# A helical minibinder against the acidic face of a ferredoxin

An exposed proline, flanked by valines, cysteines and acidic side chains, marked the binding site on this ferredoxin from the Bacteroidota/Chlorobiota group. Ferredoxins are small iron–sulfur proteins that carry electrons. Nothing was measured at the bench: all structures and effects on binding came from a model.

Target sequence: MAYIVAEPCVGCTFTDCVEVCPVDCFYVGPNFIVIHPDECIDCNACVPVCPVEAIYPEDELPEKWAHYAEWNAYLAPRWQALGHNLIEKRPESPPATDLSCAERPRSETDILTWEDDVQDEPGT

Starting design, 64 residues: GPRRRRRLARLGARGLERYIVDVQYEYYRRRYGADAEKYMPLFREQARRAAPRFLARRRARALQ

The binder began with three helices at the interface. Helix 1 paired Arg4 with target Asp24. Helix 2 covered the proline, target Pro22, along with target Val20 and Val49, and made salt bridges to target Asp16 and Glu19. Helix 3 lay along the target loop from Cys40 to Ala45. Each mutant was made from, and compared with, the best sequence so far, called the working design.

## The Cys43 loop and neighboring Val49

Changing glutamine 46 to asparagine, in helix 3, gave a mutant predicted to bind more tightly. The glutamine had rested against target Ala45, whereas the asparagine sat against Cys43 and Asn44. An amide shorter by one methylene probably fitted this loop better, and Asn46 entered the working design.

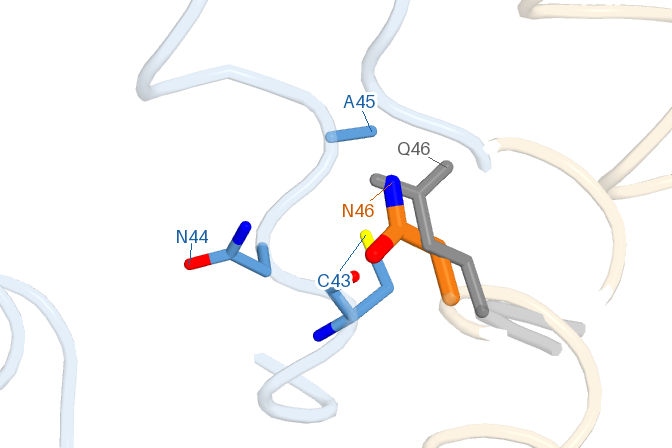
Glutamine 46 to asparagine, with the old side chain gray, the new one orange, and target Cys43, Asn44 and Ala45 blue. Here and below, any dashes link polar atoms that lie close in one sampled model; the text goes by what most predictions agree on, which may be fewer bonds.

Alanine 50 to leucine, one turn along, made binding far less likely by the model. The alanine's methyl group had fitted against target Ile41 and Cys43, and with leucine the binder could not be placed reliably. There was apparently no room for the larger side chain, so alanine stayed.

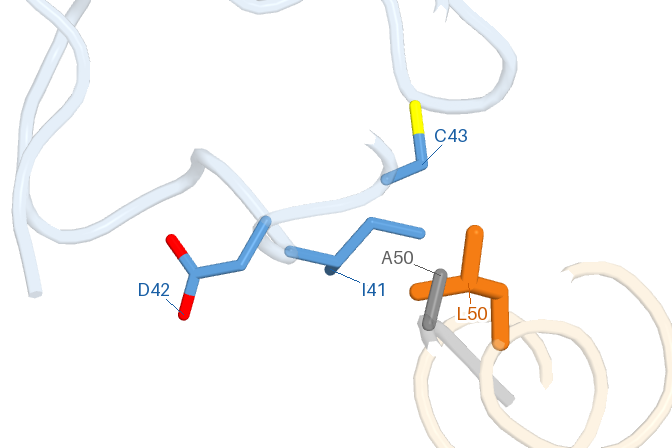
Alanine 50 to leucine beside target Ile41, Asp42 and Cys43.

In helix 2, tyrosine 28 to phenylalanine was predicted to bind more weakly and was dropped. The ring kept target Val49 and added Pro48, while binder Arg31 reached target Ala96. These added contacts did not explain the cost of removing the hydroxyl.

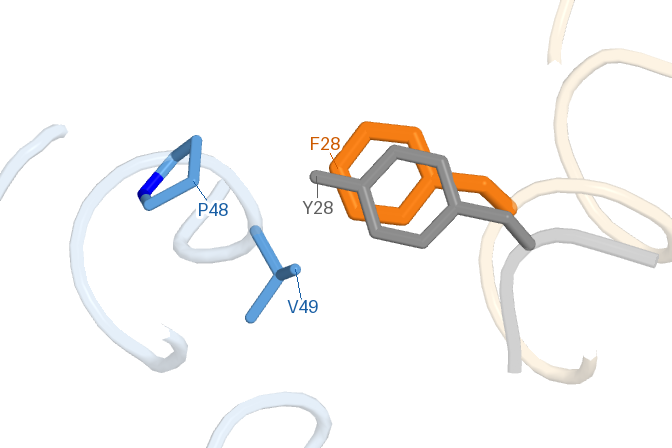
Tyrosine 28 to phenylalanine near target Pro48 and Val49.

A mutant combining leucine 8 to alanine, glycine 15 to alanine and asparagine 46 to arginine, one in each helix, was far less likely to bind, by the model. Leu8 had grazed target Pro22 and Val23, Gly15 had lacked a steady partner, and Asn46 had met target Cys43 and Asn44. No trustworthy complex emerged, and the set was discarded without revealing which mutation did the harm.

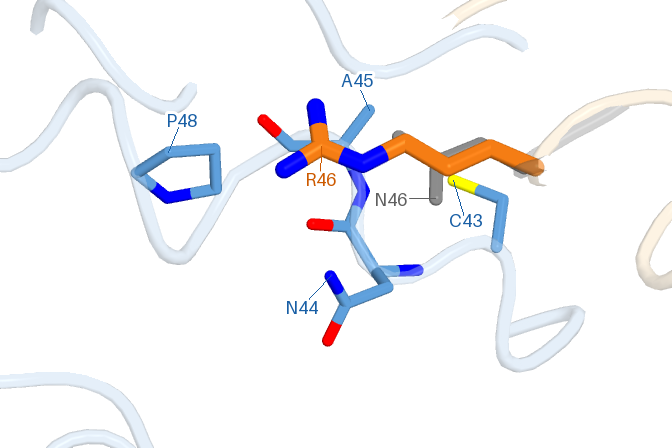
Asparagine 46 to arginine, laid onto the earlier design's pose, with target Cys43, Asn44, Ala45 and Pro48.

Tighter binding was predicted for arginine 53 to valine, in helix 3. The arginine had formed a salt bridge with target Asp42; valine gave that up and leaned on target Ile41, while binder Arg57 lost touch with target Glu39. Exposed salt bridges compete with water, so a compact hydrophobic contact may have been worth more here. Val53 was carried forward.

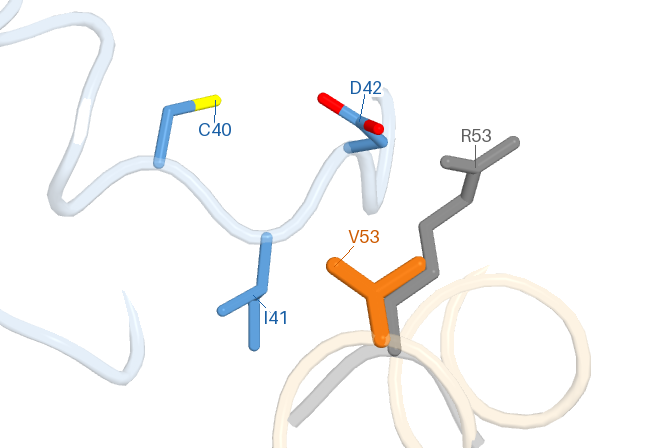
Arginine 53 to valine alongside target Cys40, Ile41 and Asp42.

## The Val20 and Pro22 patch and the adjoining loop

Together, tyrosine 19 to glutamine, tyrosine 27 to phenylalanine and arginine 31 to glutamine, all in helix 2, were predicted to weaken binding. Position 19 let go of target Pro22. Phe27 preserved the packing against target Asp16, Glu19, Val20 and Val49 but could not hydrogen-bond to Asp16, and position 31 lost its faint contacts. Binder Arg5 gained a hydrogen bond to the backbone of target Val23. The lost ring and lost hydroxyl were both plausible causes, and none of the mutations was kept.

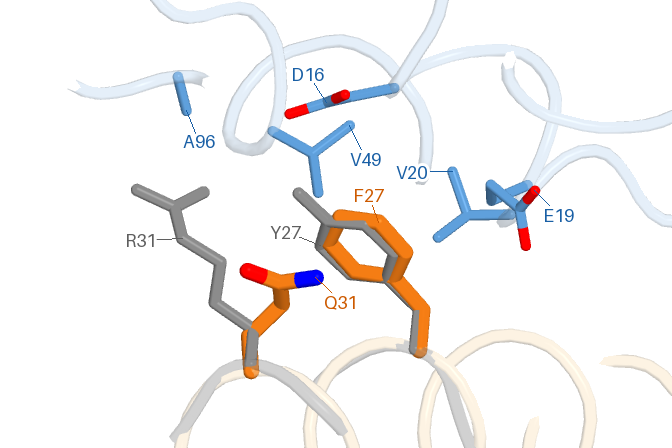
Tyrosine 27 to phenylalanine and arginine 31 to glutamine, with target Asp16, Glu19, Val20, Val49 and Ala96.

Mutating the binder's valine 23 to tyrosine, also in helix 2, gave a design predicted to bind far more weakly. Valine had touched target Val20, and the ring spread onto Cys21 and Pro22 as well. Binder Tyr19 and Asn46 gained hydrogen bonds to the target backbone, but binder Tyr27 lost target Asp16, and binder Arg49 lost its bond to the backbone of target Asp42. The bulky ring may have shifted the binder's seating, and valine was retained.

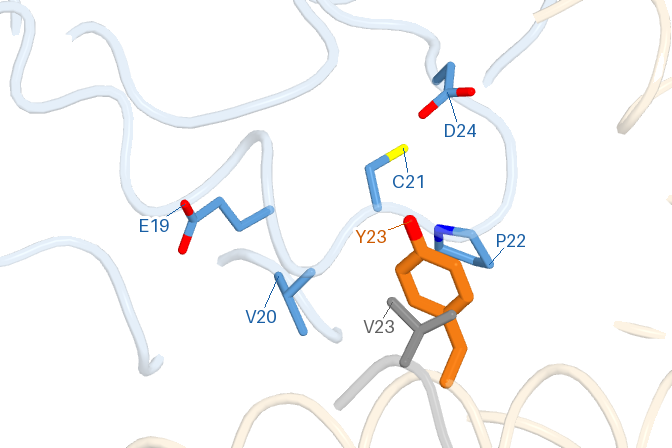
Binder valine 23 to tyrosine among target Glu19, Val20, Cys21, Pro22 and Asp24.

Combining the binder mutations tyrosine 27 to arginine, arginine 49 to leucine and phenylalanine 54 to leucine made binding much less likely by the model. Tyr27 had covered the patch around target Val20, Arg49 had bonded to the backbone of target Asp42, and Phe54 in helix 3 had bridged target Val23 and Ile41. The mutant had no dependable binding geometry and was rejected. Losing both aromatic rings was a likely cause, though neither was tested alone.

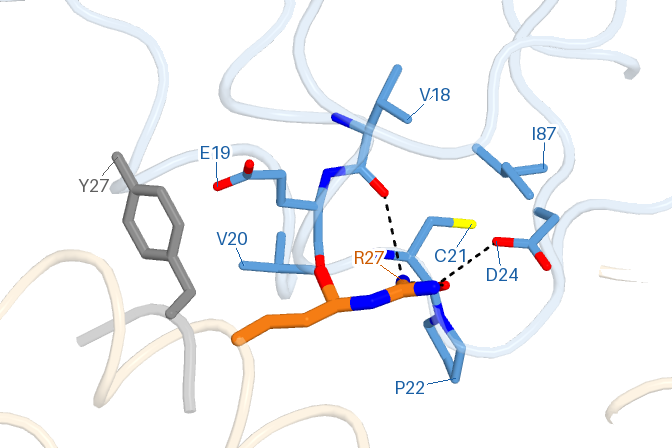
Binder tyrosine 27 to arginine, with target residues including Glu19, Val20, Pro22 and Asp24.

On its own, asparagine 46 to arginine left the binder far less likely to bind, by the model. The fit against target Cys43 and Asn44 gave way to an uncertain placement, so this mutation could have sufficed to spoil the earlier triple mutant containing it. Asparagine, which stayed, had outperformed both glutamine and arginine, suggesting a preference for a short side chain.

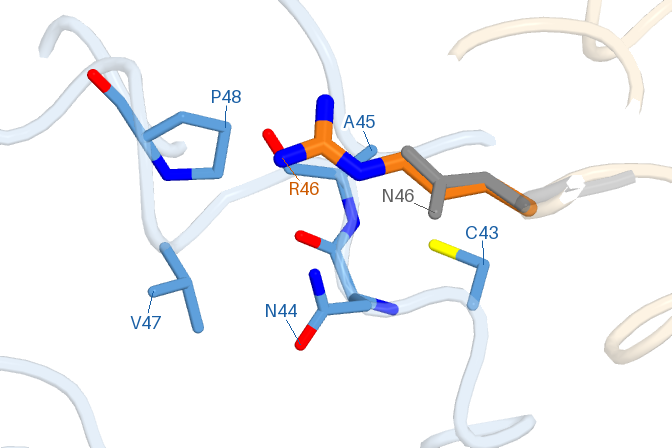
Asparagine 46 to arginine, superposed on the earlier design's pose, with target Cys43, Asn44, Ala45, Val47 and Pro48.

## From Asp24 across to Ile41

Glycine 1 to proline left predicted binding essentially unchanged. At the binder's amino terminus, a backbone hydrogen bond to target Asp24 was exchanged for contact with target Ile87, and binder Arg49 lost its bond to target Asp42. The gains and losses may have balanced, and glycine remained.

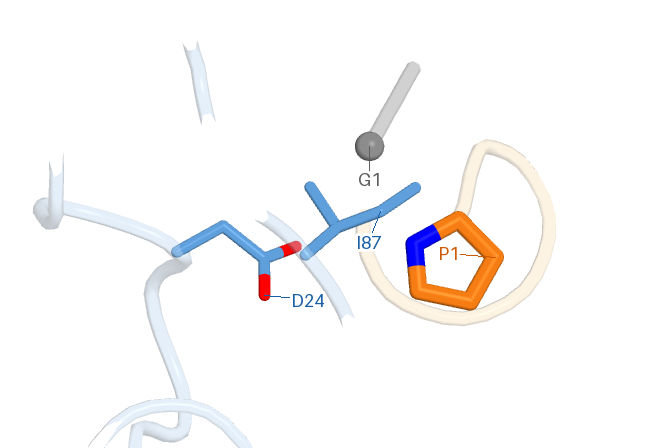
Glycine 1 to proline near target Asp24 and Ile87, with the old binder laid onto the new pose.

With arginine 4 to phenylalanine, in helix 1, the model made binding far less likely. Arg4 had lain against target Asp24, formed a salt bridge with it and donated a hydrogen bond to the backbone of target Cys21. A phenyl ring can supply neither polar interaction, which probably explained why no convincing complex formed. The arginine was kept.

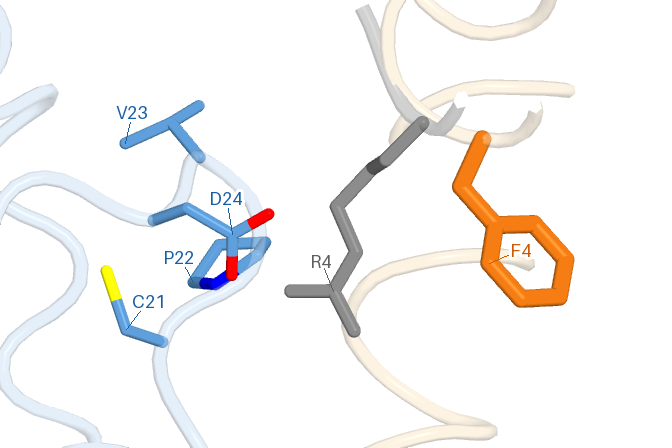
Arginine 4 to phenylalanine, placed on the earlier design's pose, with target Cys21, Pro22, Val23 and Asp24.

A mutant carrying tyrosine 19 to phenylalanine, asparagine 46 to glutamine and valine 53 to arginine was predicted to bind much more weakly and was set aside. Phe19 still covered target Pro22, Gln46 met target Cys43 and Ala45, and Arg53 regained its salt bridge to target Asp42. Binder Leu8 and Gln24 gained contacts, while binder Arg49 lost its backbone bond to Asp42. Undoing two earlier improvements was the likeliest cause, although the effects were not separated.

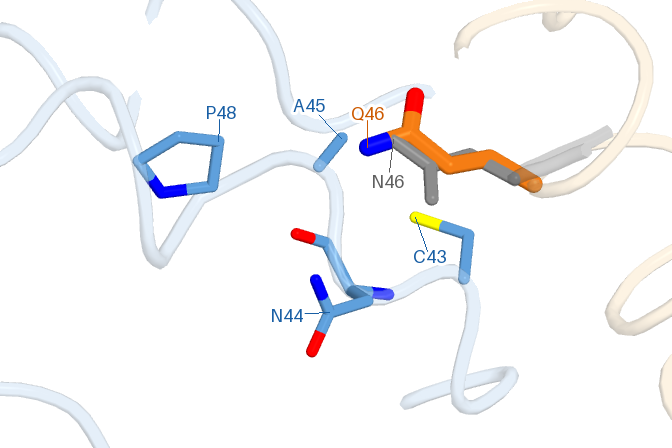
Asparagine 46 to glutamine beside target Cys43, Asn44, Ala45 and Pro48.

Arginine 5 to lysine, in helix 1, made no real difference to predicted binding and was not adopted. The arginine had only brushed target Val23, Asp24, Tyr27, Glu39 and Asn85. Lysine found no lasting partner but preserved the charge, so presumably little was lost.

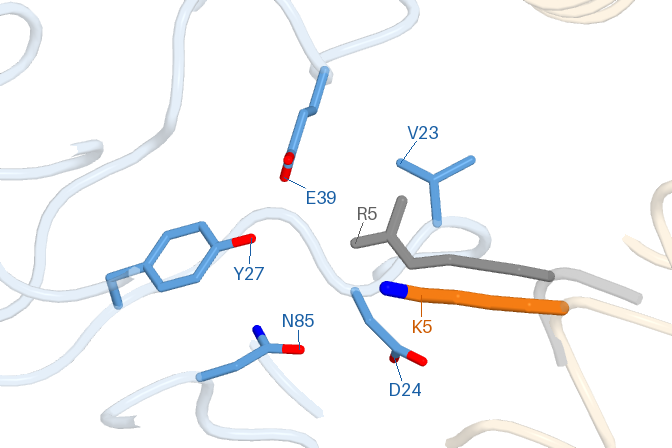
Arginine 5 to lysine with target Val23, Asp24, Tyr27, Glu39 and Asn85.

The alanine 50 to glycine mutant was predicted to bind more tightly and became the working design. Without the methyl group, packing against target Ile41 and Cys43 faded to a light touch. Glycine usually costs helix stability, but here it may have let helix 3 settle more comfortably against the loop, consistent with leucine's poor showing.

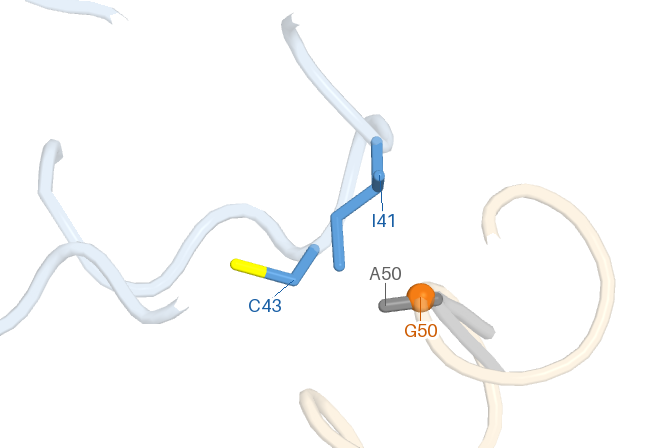
Alanine 50 to glycine opposite target Ile41 and Cys43.

## The Cys40 backbone and the rim

Arginine 7 to isoleucine, tyrosine 19 to phenylalanine and arginine 57 to glutamine were jointly predicted to tighten binding, and all were carried forward. Position 7 in helix 1 had no steady target contact before or after, and Phe19 lay on target Pro22 as tyrosine had. In helix 3, Gln57 kept the hydrogen bond to the backbone of target Cys40 but gave up Asp38. The contacts offered no clear explanation, and no single mutation could take the credit.

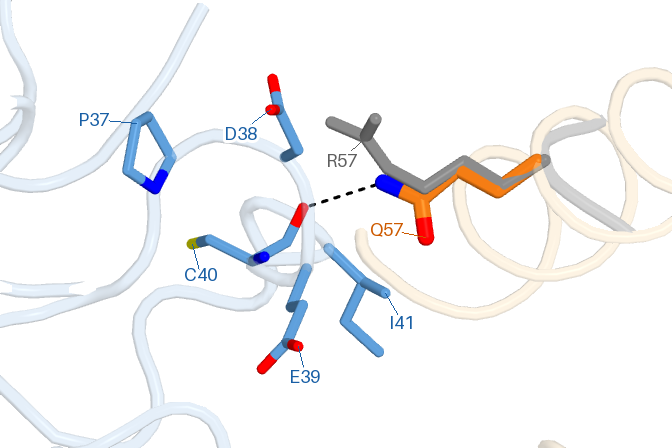
Arginine 57 to glutamine along target Pro37, Asp38, Glu39, Cys40 and Ile41.

Predicted binding held level with glutamine 57 to lysine. The lysine bonded to the backbones of target Pro37 and Asp38 as well as Cys40. The cost of ordering and desolvating a flexible, charged side chain may have offset those bonds, and glutamine stayed.

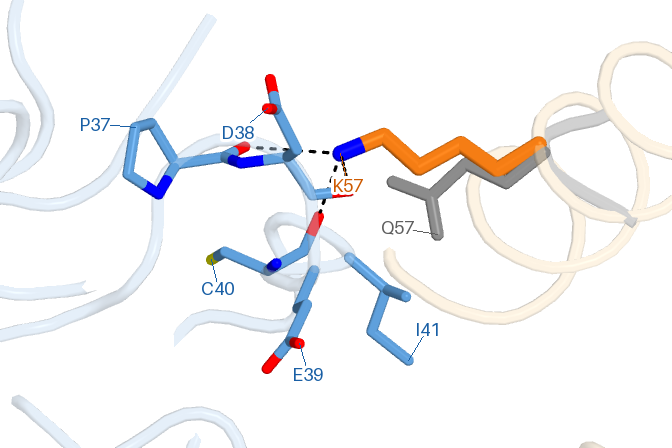
Glutamine 57 to lysine beside the target segment from Pro37 to Ile41.

Arginine 59 to alanine was about as likely to bind as the working design, by the model, and was not taken up. Neither side chain engaged the target from this helix 3 position, which fitted the neutral result.

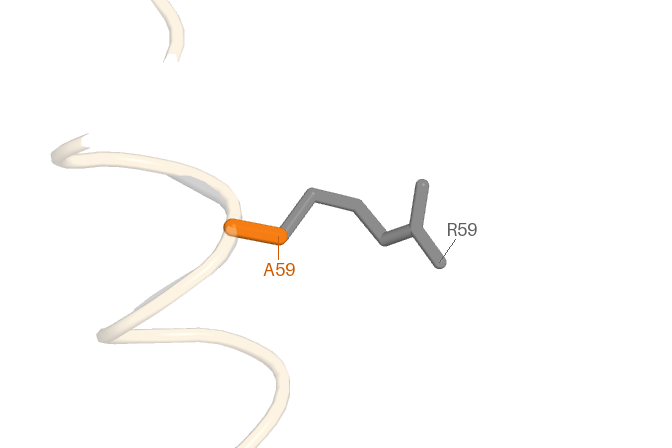
Arginine 59 to alanine, with no target residue near enough to draw.

Leucine 42 to methionine, glutamine 57 to lysine and leucine 63 to alanine, all in helix 3, together left predicted binding about the same. Met42 rested on target Pro48, which leucine had only skimmed. Lys57 again added target Pro37 and Asp38 to the Cys40 contact, and position 63 stayed out of the interface. The extra contacts brought no evident benefit, and the working design stood.

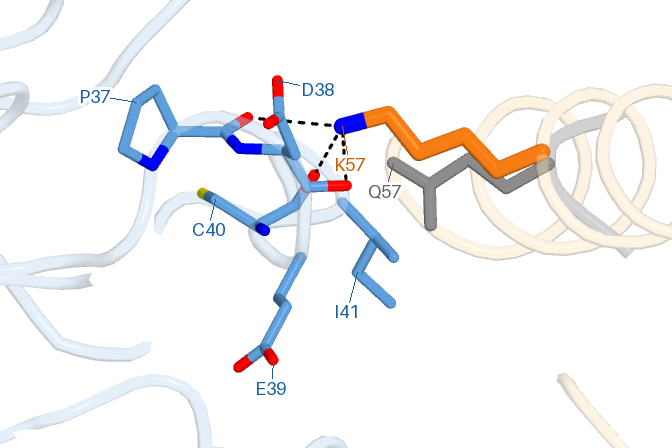
Glutamine 57 to lysine with target Pro37, Asp38, Glu39, Cys40 and Ile41.

For arginine 31 to valine, in helix 2, the model predicted no appreciable change in binding. Although Arg31 had paired with target Asp16 in the starting design, by now it merely grazed target Ala96 and Thr97. Valine made no steady contact, apparently sacrificing little, and was not adopted.

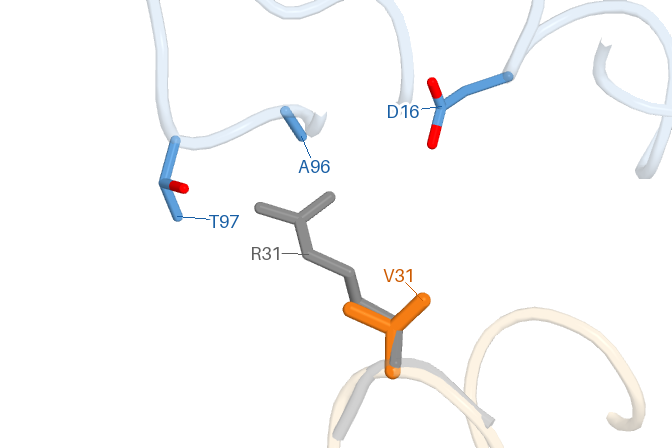
Arginine 31 to valine near target Asp16, Ala96 and Thr97.

## The whole interface

The best design overall carried Ile7, Phe19, Asn46, Gly50, Val53 and Gln57. It was predicted to bind far more tightly than the starting design, with a confidently modelled interface.

Final sequence: GPRRRRILARLGARGLERFIVDVQYEYYRRRYGADAEKYMPLFRENARRGAPVFLAQRRARALQ

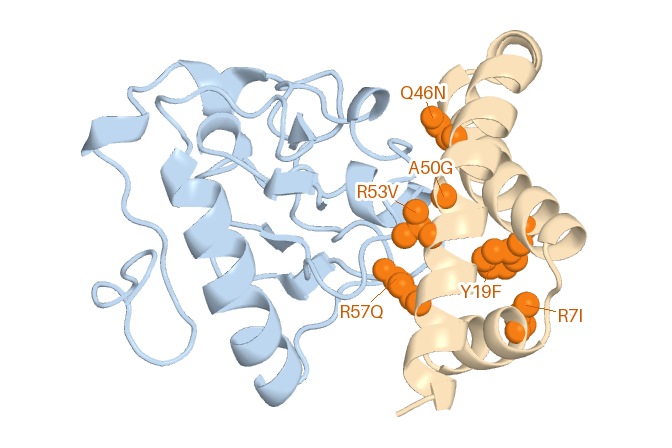
The final complex, with the target pale blue, the binder pale orange, and side chains that differ from the start as orange spheres.

The predictions favored compact side chains where helix 3 met the target's Ile41 to Asn44 stretch: asparagine at 46, glycine at 50 and valine at 53. Nearby, the best design kept Phe54 across target Val23 and Ile41, and either glutamine or lysine at 57 served to bond the target backbone. On helix 2, the favored designs had an aromatic ring at 19 over target Pro22, valine at 23, and tyrosines at 27 and 28 around target Val49, although positions 19, 27 and 54 were changed only in combinations.

Positive charge mattered selectively on this acidic target. The predictions favored arginine at binder position 4, facing target Asp24, but preferred valine to it at 53 and were indifferent to losing it at 31 or 59. They argued most strongly against an aromatic replacement for Arg4 and against added bulk at binder positions 23, 46 and 50.